# Nanobody design against a Nonomuraea acyl carrier protein

Target, acyl carrier protein from Nonomuraea: MRDADPADVDRHVTDIWNTVLAVGPGEADATFGELGGTALAALRMAAQIEDRLGVAIAPVTLLHDGTLGALLGRVRAEHAGRCGP

Starting nanobody, numbered sequentially along the chain: QVQLAESGGGLVQAGGSLRLSCAASGRTSSIYRMGWFRQAPGKERDFVAGINLDDGRTYYADSVKGRFTITRDNYKNTLYLQMDSLKPEDTAVYYCKGAIDNADIGGAIAVWGQGTLVTVSS

Folding the sequences together gives this model.
């Protein structure tokens, strides 16, 4: 199984965040809650992350802490950890 | 079918104040978040301030914290940006944005106003 490189991870996650939440340029540092994220939006984001990157993120984690930076850190960690022979 | 119209831009001296308005019309009940963005000459559009209309939380770009205040008047469907302690680097076209929930796609879309010019002379 081939993992996406770190730049692709960040690019995909950022694109998903900005698209699902209708984030404008420079607004991305606001929290999921400030951006009006719902449970449905969290489900959509988690599904798109898994589809593009093969990384499973529980949607509830988006509801709890919710900056793009925190999401990037979480996805990077899960992406690195899921790699196996 | 939401329309946003900005007003209140103009020329102001450094250190001065200005208040921008954004009037929303159409299906305004579908707007759940609003904000202000600006585009300086030769630069990309960038975030200034936002407000979540469900709970009233506000959030700001670091460059304007403590100087700018976003507020809204729910009864008039109007968003305001109070800009104090203005600097020449605040010169830009200011745009109002609304985020609209689109149930058909389970996500949001953005609506933008036409922009209003703010010029801060030194």
């Amino acid at each position: 199984m081939r993992d996406a490189d770190p730049a692709d991870v960040d690019r995909h996650v950022t694109d998903i965040w900005n698209t699902v939440l209708a984030v404008g340029p420079g607004e991305a540092d606001a929290t999921f809650g400030e951006l009006g994220g719902t449970a449905l939006a969290a489900l959509r984001m988690a599904a798109q992350i898994e589809d593009r990157l093969g990384v499973a993120i529980a949607p509830v984690t988006l509801l709890h802490d919710g900056t793009l930076g925190a999401l990037l850190g979480r996805v990077r960690a899960e992406h690195a950890g899921r790699c196996g022979p | 079918q939401v329309q946003l119209a900005e007003s209140g831009g103009g020329l102001v001296q450094a250190g001065g104040s200005l208040r921008l308005s954004c009037a929303a019309s159409g299906r305004t009940s579908s707007i759940y978040r609003m904000g202000w963005f600006r585009q300086a000459p030769g630069k990309e559009r960038d975030f200034v301030a936002g407000i979540n209309l469900d709970d009233g939380r506000t959030y700001y770009a670091d460059s304007v914290k403590g100087r700018f205040t976003i507020t809204r008047d729910n009864y008039k469907n109007t968003l305001y940006l109070q800009m104090d302690s203005l600097k020449p680097e605040d010169t830009a076209v200011y745009y109002c944005k609304g985020a609209i929930d689109n149930a058909d796609i389970g996500g949001a879309i953005a609506v933008w106003g036409q922009g209003t010019l703010v010029t801060v002379s030194s």

All structures and binding outcomes were computed, and none was measured.

## 1. R33G and R57F

The predicted affinity with R33G and R57F trailed that of the starting design. In the binder's CDR1, R33 had formed a salt bridge with target E27 and hydrogen bonds to the backbone of L21, A22 and L35. Glycine kept none of these. In CDR2, F57 traded arginine's contacts with target G33 and E34 for packing on H64, and the binder shifted.

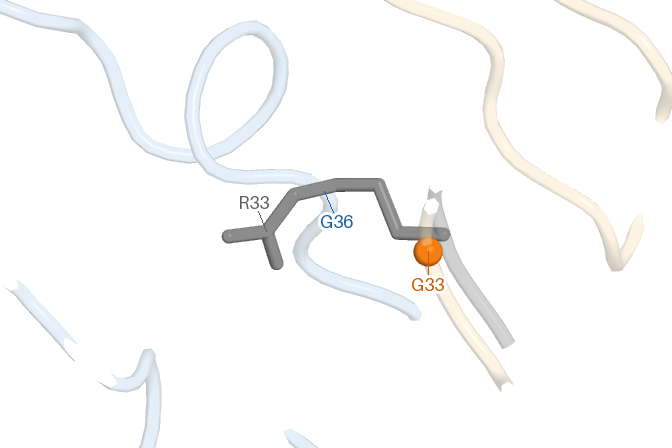
R33G near target G36, with the old binder overlaid on the new pose (old side chain gray, new orange, target blue). Each close-up shows one of several predicted models, with close polar atoms joined by dashes; some don't hold up in repeat predictions, and the text doesn't count them.

## 2. N52D and T58Y

With the CDR2 mutations N52D and T58Y, binding was expected to fall sharply relative to the parent. Binder N52 had hydrogen-bonded to the backbone of target G33 and E34, while T58 only grazed E34. The variant could not be placed reliably. Aspartate cannot donate those bonds and may have repelled E34, though T58Y could also have contributed.

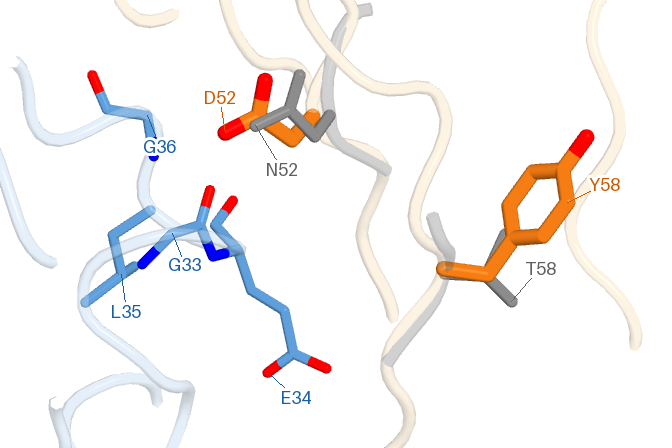
N52D and T58Y on the parent's pose, beside target G33 to G36.

## 3. N52S and R57W

In the N52S/R57W variant, the binder's modelled hold was weaker than the parent's, and no dependable pose emerged. Both original side chains had hydrogen-bonded to the backbone of target G33. Serine may have been too short, or tryptophan too bulky, to take over.

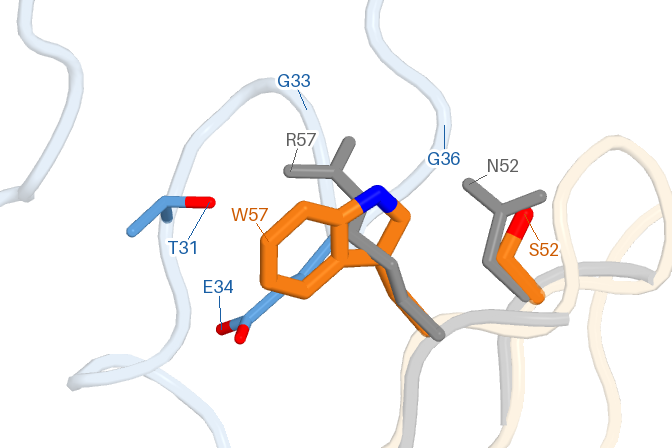
N52S and R57W on the parent's pose, near target T31, G33, E34 and G36.

## 4. Y32R

The computed verdict on Y32R was improved binding, and this variant became the parent. In CDR1, tyrosine had rested against target G36, whereas arginine only brushed G36 and T38. The contacts did not explain the gain.

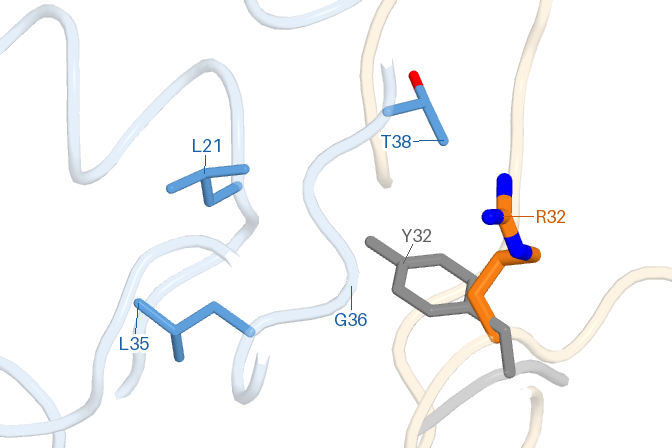
Y32R near target L21, L35, G36 and T38.

## 5. Y59R

Relative to the parent, Y59R made the predicted interaction neither stronger nor weaker, and it was not kept. This CDR2 position exchanged its hydrogen bond and packing with target E27 for a salt bridge with E34, while still lying against A30 and E34. Binder R57 lost its bond to target G33. Gains and losses plausibly cancelled.

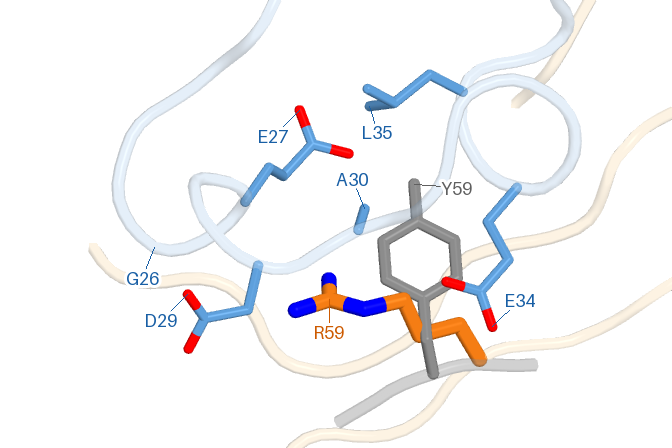
Y59R near target E27, A30 and E34.

## 6. A103E and A108M

The CDR3 variant A103E/A108M was predicted to outperform the parent, and both mutations were carried forward. Binder position 103 had no stable target contact before or after. M108 preserved alanine's backbone hydrogen bond with target V20 and added packing on L21 and G36, suggesting that its long, flexible side chain suited this nonpolar patch.

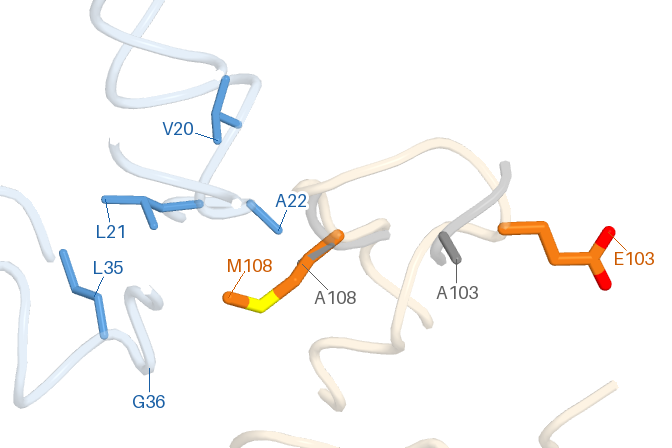
A108M and A103E, with target V20, L21, A22, L35 and G36.

## 7. R33F and I105Y

The predicted affinity with R33F and I105Y fell far below the parent's, with no reliable pose. Phenylalanine could supply neither R33's hydrogen bonds nor its charge pairing with target E27. In CDR3, I105 had bonded to target R44 through its backbone, and the effect of replacing it could not be separated.

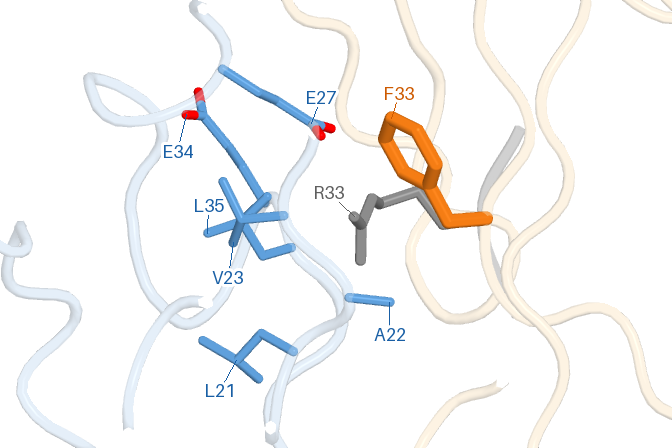
R33F on the parent's pose, near target L21, A22, E27 and L35.

## 8. R32Q and I109L

With R32Q and I109L, binding was expected to stay level, so the parent was retained. Binder R32 by now hydrogen-bonded to the backbone of target G36, whereas glutamine merely grazed T38. Either side chain at CDR3 position 109 only skimmed target A22. The R32 bond therefore seemed dispensable.

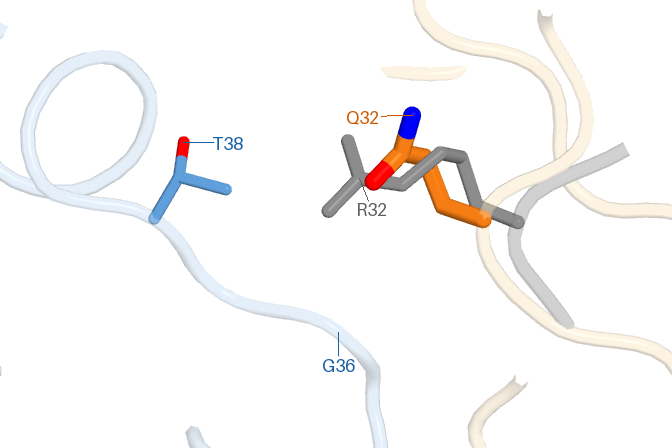
R32Q beside target G36 and T38.

## 9. R57N and K97A

In the R57N/K97A variant, the modelled hold was much weaker than the parent's, and the pose was uncertain. Binder R57 had bonded to target G33 and paired with D65. K97, in CDR3, had bonded to the backbone of target A22 and paired with E27. Removing both positive charges probably left these acidic partners poorly matched.

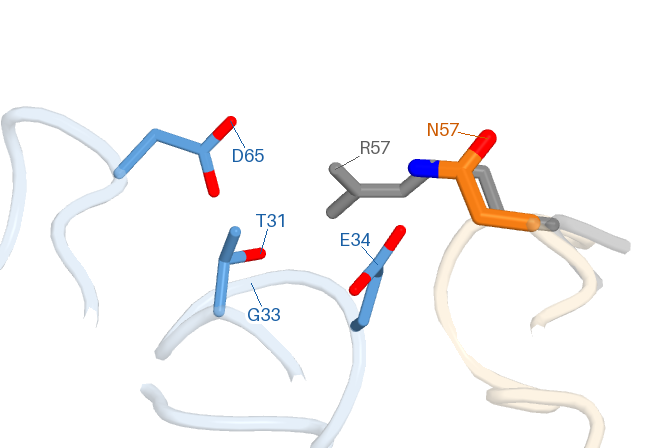
R57N on the parent's pose, near target T31, G33, E34 and D65.

## 10. R33Y

The computed verdict on R33Y was reduced binding relative to the parent. Tyrosine bonded to the backbone of target E34 and packed along E34 to G36, but gave up arginine's bonds, including the E27 salt bridge. The binder shifted, loosening framework residues F37 and F47 from target G24 and P25. New contacts, including a salt bridge from binder D101 to target R44, apparently did not compensate.

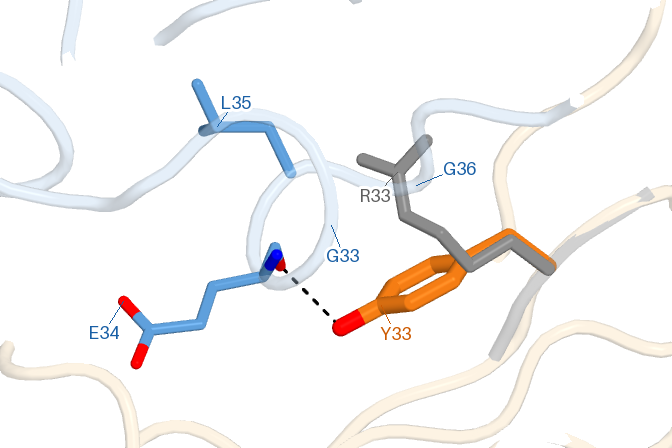
R33Y near target G33 to G36, with the old binder overlaid on the new pose.

## 11. M108T

Relative to the parent, M108T made the predicted interaction far weaker. Threonine only brushed target T19, V20 and A22, losing the packing on L21 and G36 and the backbone bond with V20. Alanine had supported that bond, so threonine's branching or polarity, rather than shortness alone, may have disturbed it.

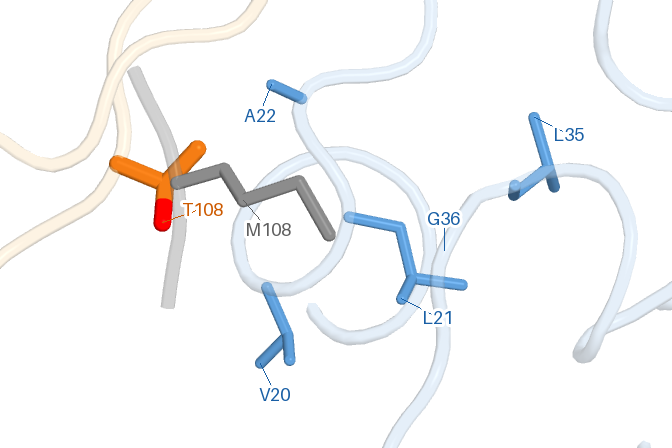
M108T near target V20, L21, A22, L35 and G36.

## 12. R33Y and R57N

The R33Y/R57N variant was predicted to perform far worse than the parent. The binder shifted much as in round 10, and N57 made no lasting contact where arginine had reached target G33 and D65. The steeper decline than with R33Y alone suggested that R57 contributed in its own right.

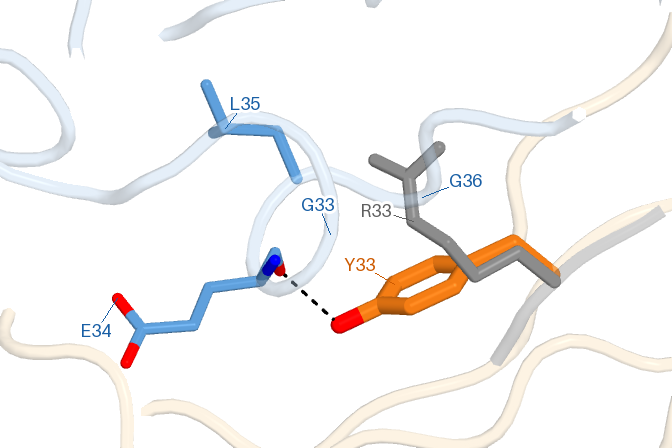
R33Y, from the R33Y/R57N variant, near target G33 to G36, with the old binder overlaid on the new pose.

## 13. K97L and G107F

The predicted affinity with K97L and G107F trailed the parent's by a wide margin, and no trustworthy pose was found. Leucine could not replace lysine's bonds with target A22 and E27. Phenylalanine added bulk in CDR3 where glycine had grazed target V20. Either change could have been responsible.

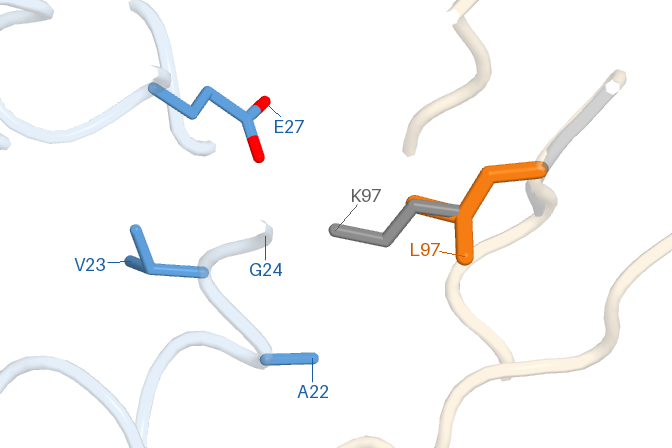
K97L on the parent's pose, near target A22, V23, G24 and E27.

## 14. Y59N and G107Y

With Y59N and G107Y, binding was expected to decrease relative to the parent. Binder Y107 gained packing on target T19, V20 and R44, but N59 lost tyrosine's contacts with E27, A30 and E34. Binder R57 also left target G33 and D65 to pair with E34. The CDR2 losses may have outweighed the new packing.

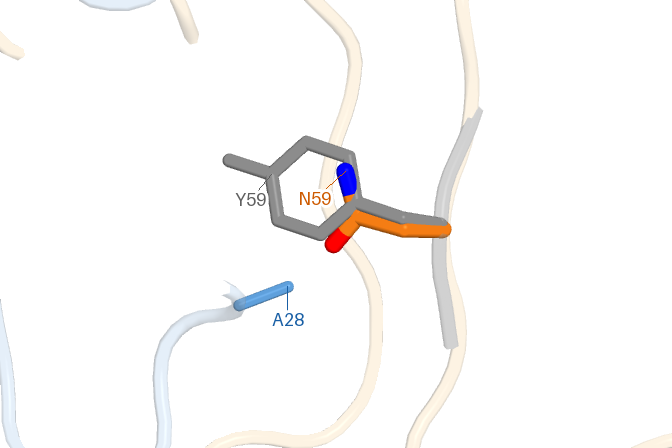
Y59N near target A28, with the old binder overlaid on the new pose.

## 15. A99E and G107L

In the A99E/G107L variant, the modelled hold was far weaker than the parent's, with no credible pose. The original CDR3 residues had only skimmed target A22 and V20, respectively. Glutamate may have brought an unfavorable charge to the loop bearing target A22 and E27, but leucine's role remained unresolved.

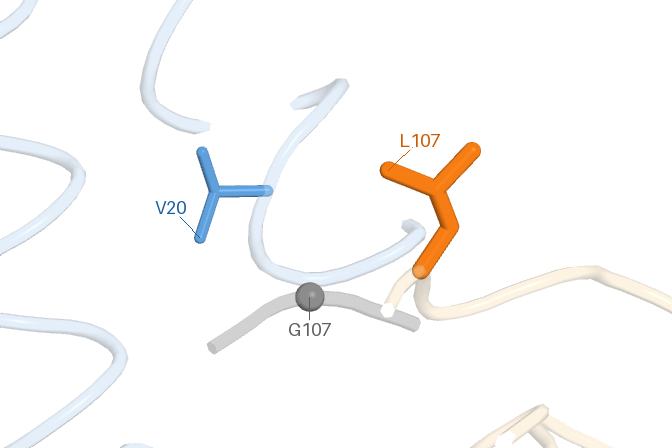
G107L on the parent's pose, beside target V20.

## 16. I105V and M108A

The computed verdict on I105V with M108A was reduced binding relative to the parent. Binder V105 lost the backbone hydrogen bond to target R44. A108 kept its bond with target V20 but no longer reached L21 or G36, consistent with methionine's packing being useful.

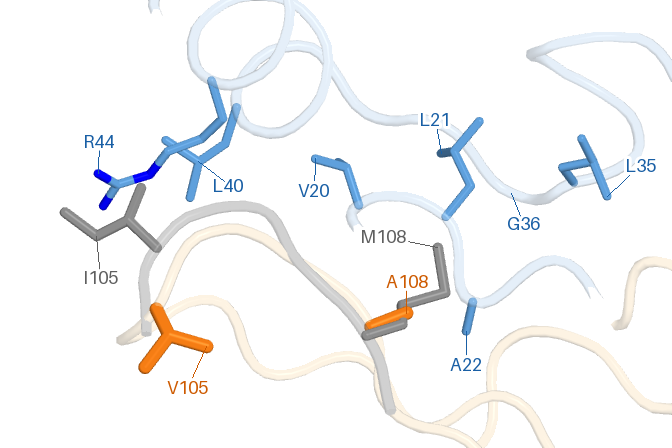
M108A and I105V, with target V20, L21, G36 and R44.

## 17. D54S and G107I

Relative to the parent, D54S with G107I made the predicted interaction stronger, and both were carried forward. CDR2 position 54 had no persistent target contact in either form. Binder I107 packed against the helical target residues V20 and R44, where glycine had offered almost nothing. That packing was a plausible cause, although removing aspartate's charge may also have helped.

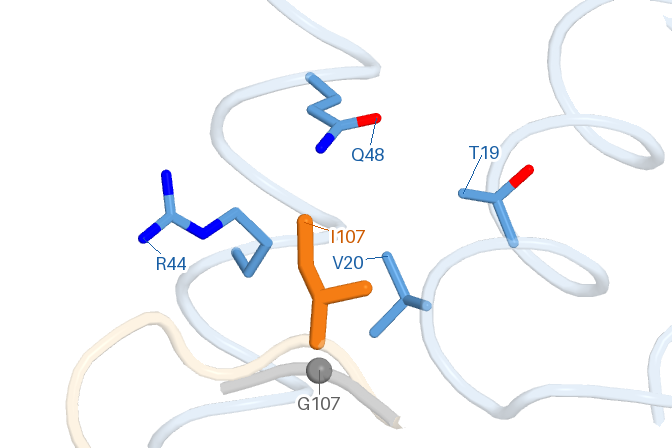
G107I near target T19, V20, R44 and Q48.

## 18. N52F and E103A

The N52F/E103A variant was predicted to perform worse than the parent and was dropped. Binder F52 replaced the hydrogen bond to target G33 with packing on A30, E34 and L35. Its bulk may have displaced its neighbors, since binder R57 lost target D65 and Y59 lost A30 and E34. Position 103 only grazed target L40 either way.

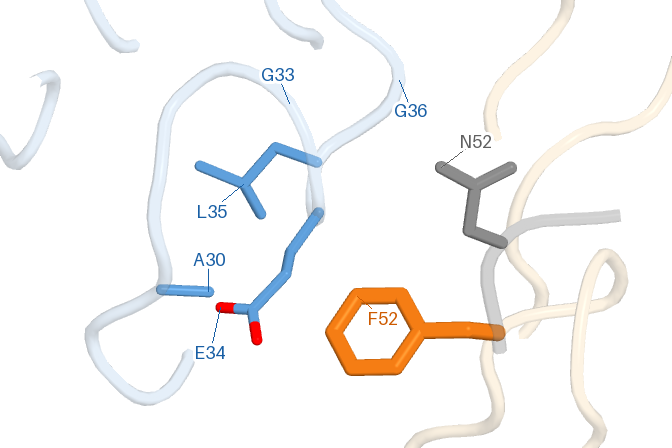
N52F near target A30 and G33 to G36.

## What the target favors

The best design came from round 17 and carried Y32R, D54S, A103E, G107I and A108M. It was predicted to bind far better than the starting nanobody, with moderate confidence in its interface.

Final sequence: QVQLAESGGGLVQAGGSLRLSCAASGRTSSIRRMGWFRQAPGKERDFVAGINLSDGRTYYADSVKGRFTITRDNYKNTLYLQMDSLKPEDTAVYYCKGAIDNEDIGIMIAVWGQGTLVTVSS

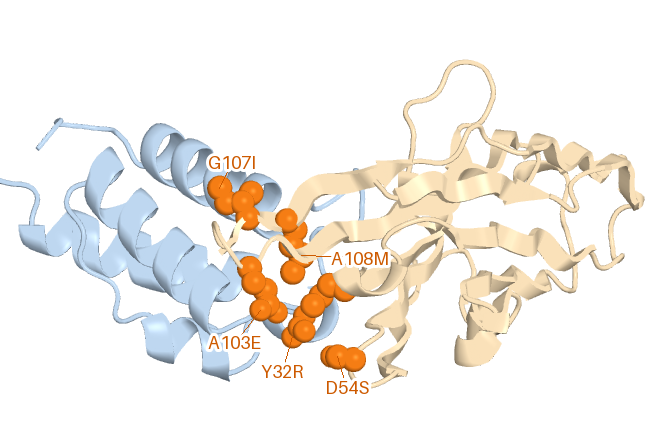
The final complex, with the target pale blue, the binder pale orange and the changed side chains as orange spheres.

The predictions favored positive charges and hydrogen-bond donors facing the target's acidic residues and exposed backbone. Binder R33 and K97 paired with target E27, R57 reached D65, and N52 bonded to G33. Binder position 59 accepted tyrosine or arginine, while arginine at 32 beat tyrosine and glutamine appeared tolerable. Framework F37 and F47, never varied, lay along target G24 to E27.

In CDR3, the predictions favored hydrophobic side chains around target V20, L21 and R44: isoleucine at 107 and methionine at 108, with I105 retained. They argued against threonine at 108, tyrosine at 33 and, more broadly, replacing R33, N52, R57 or K97, although most of those replacements were tested only in pairs.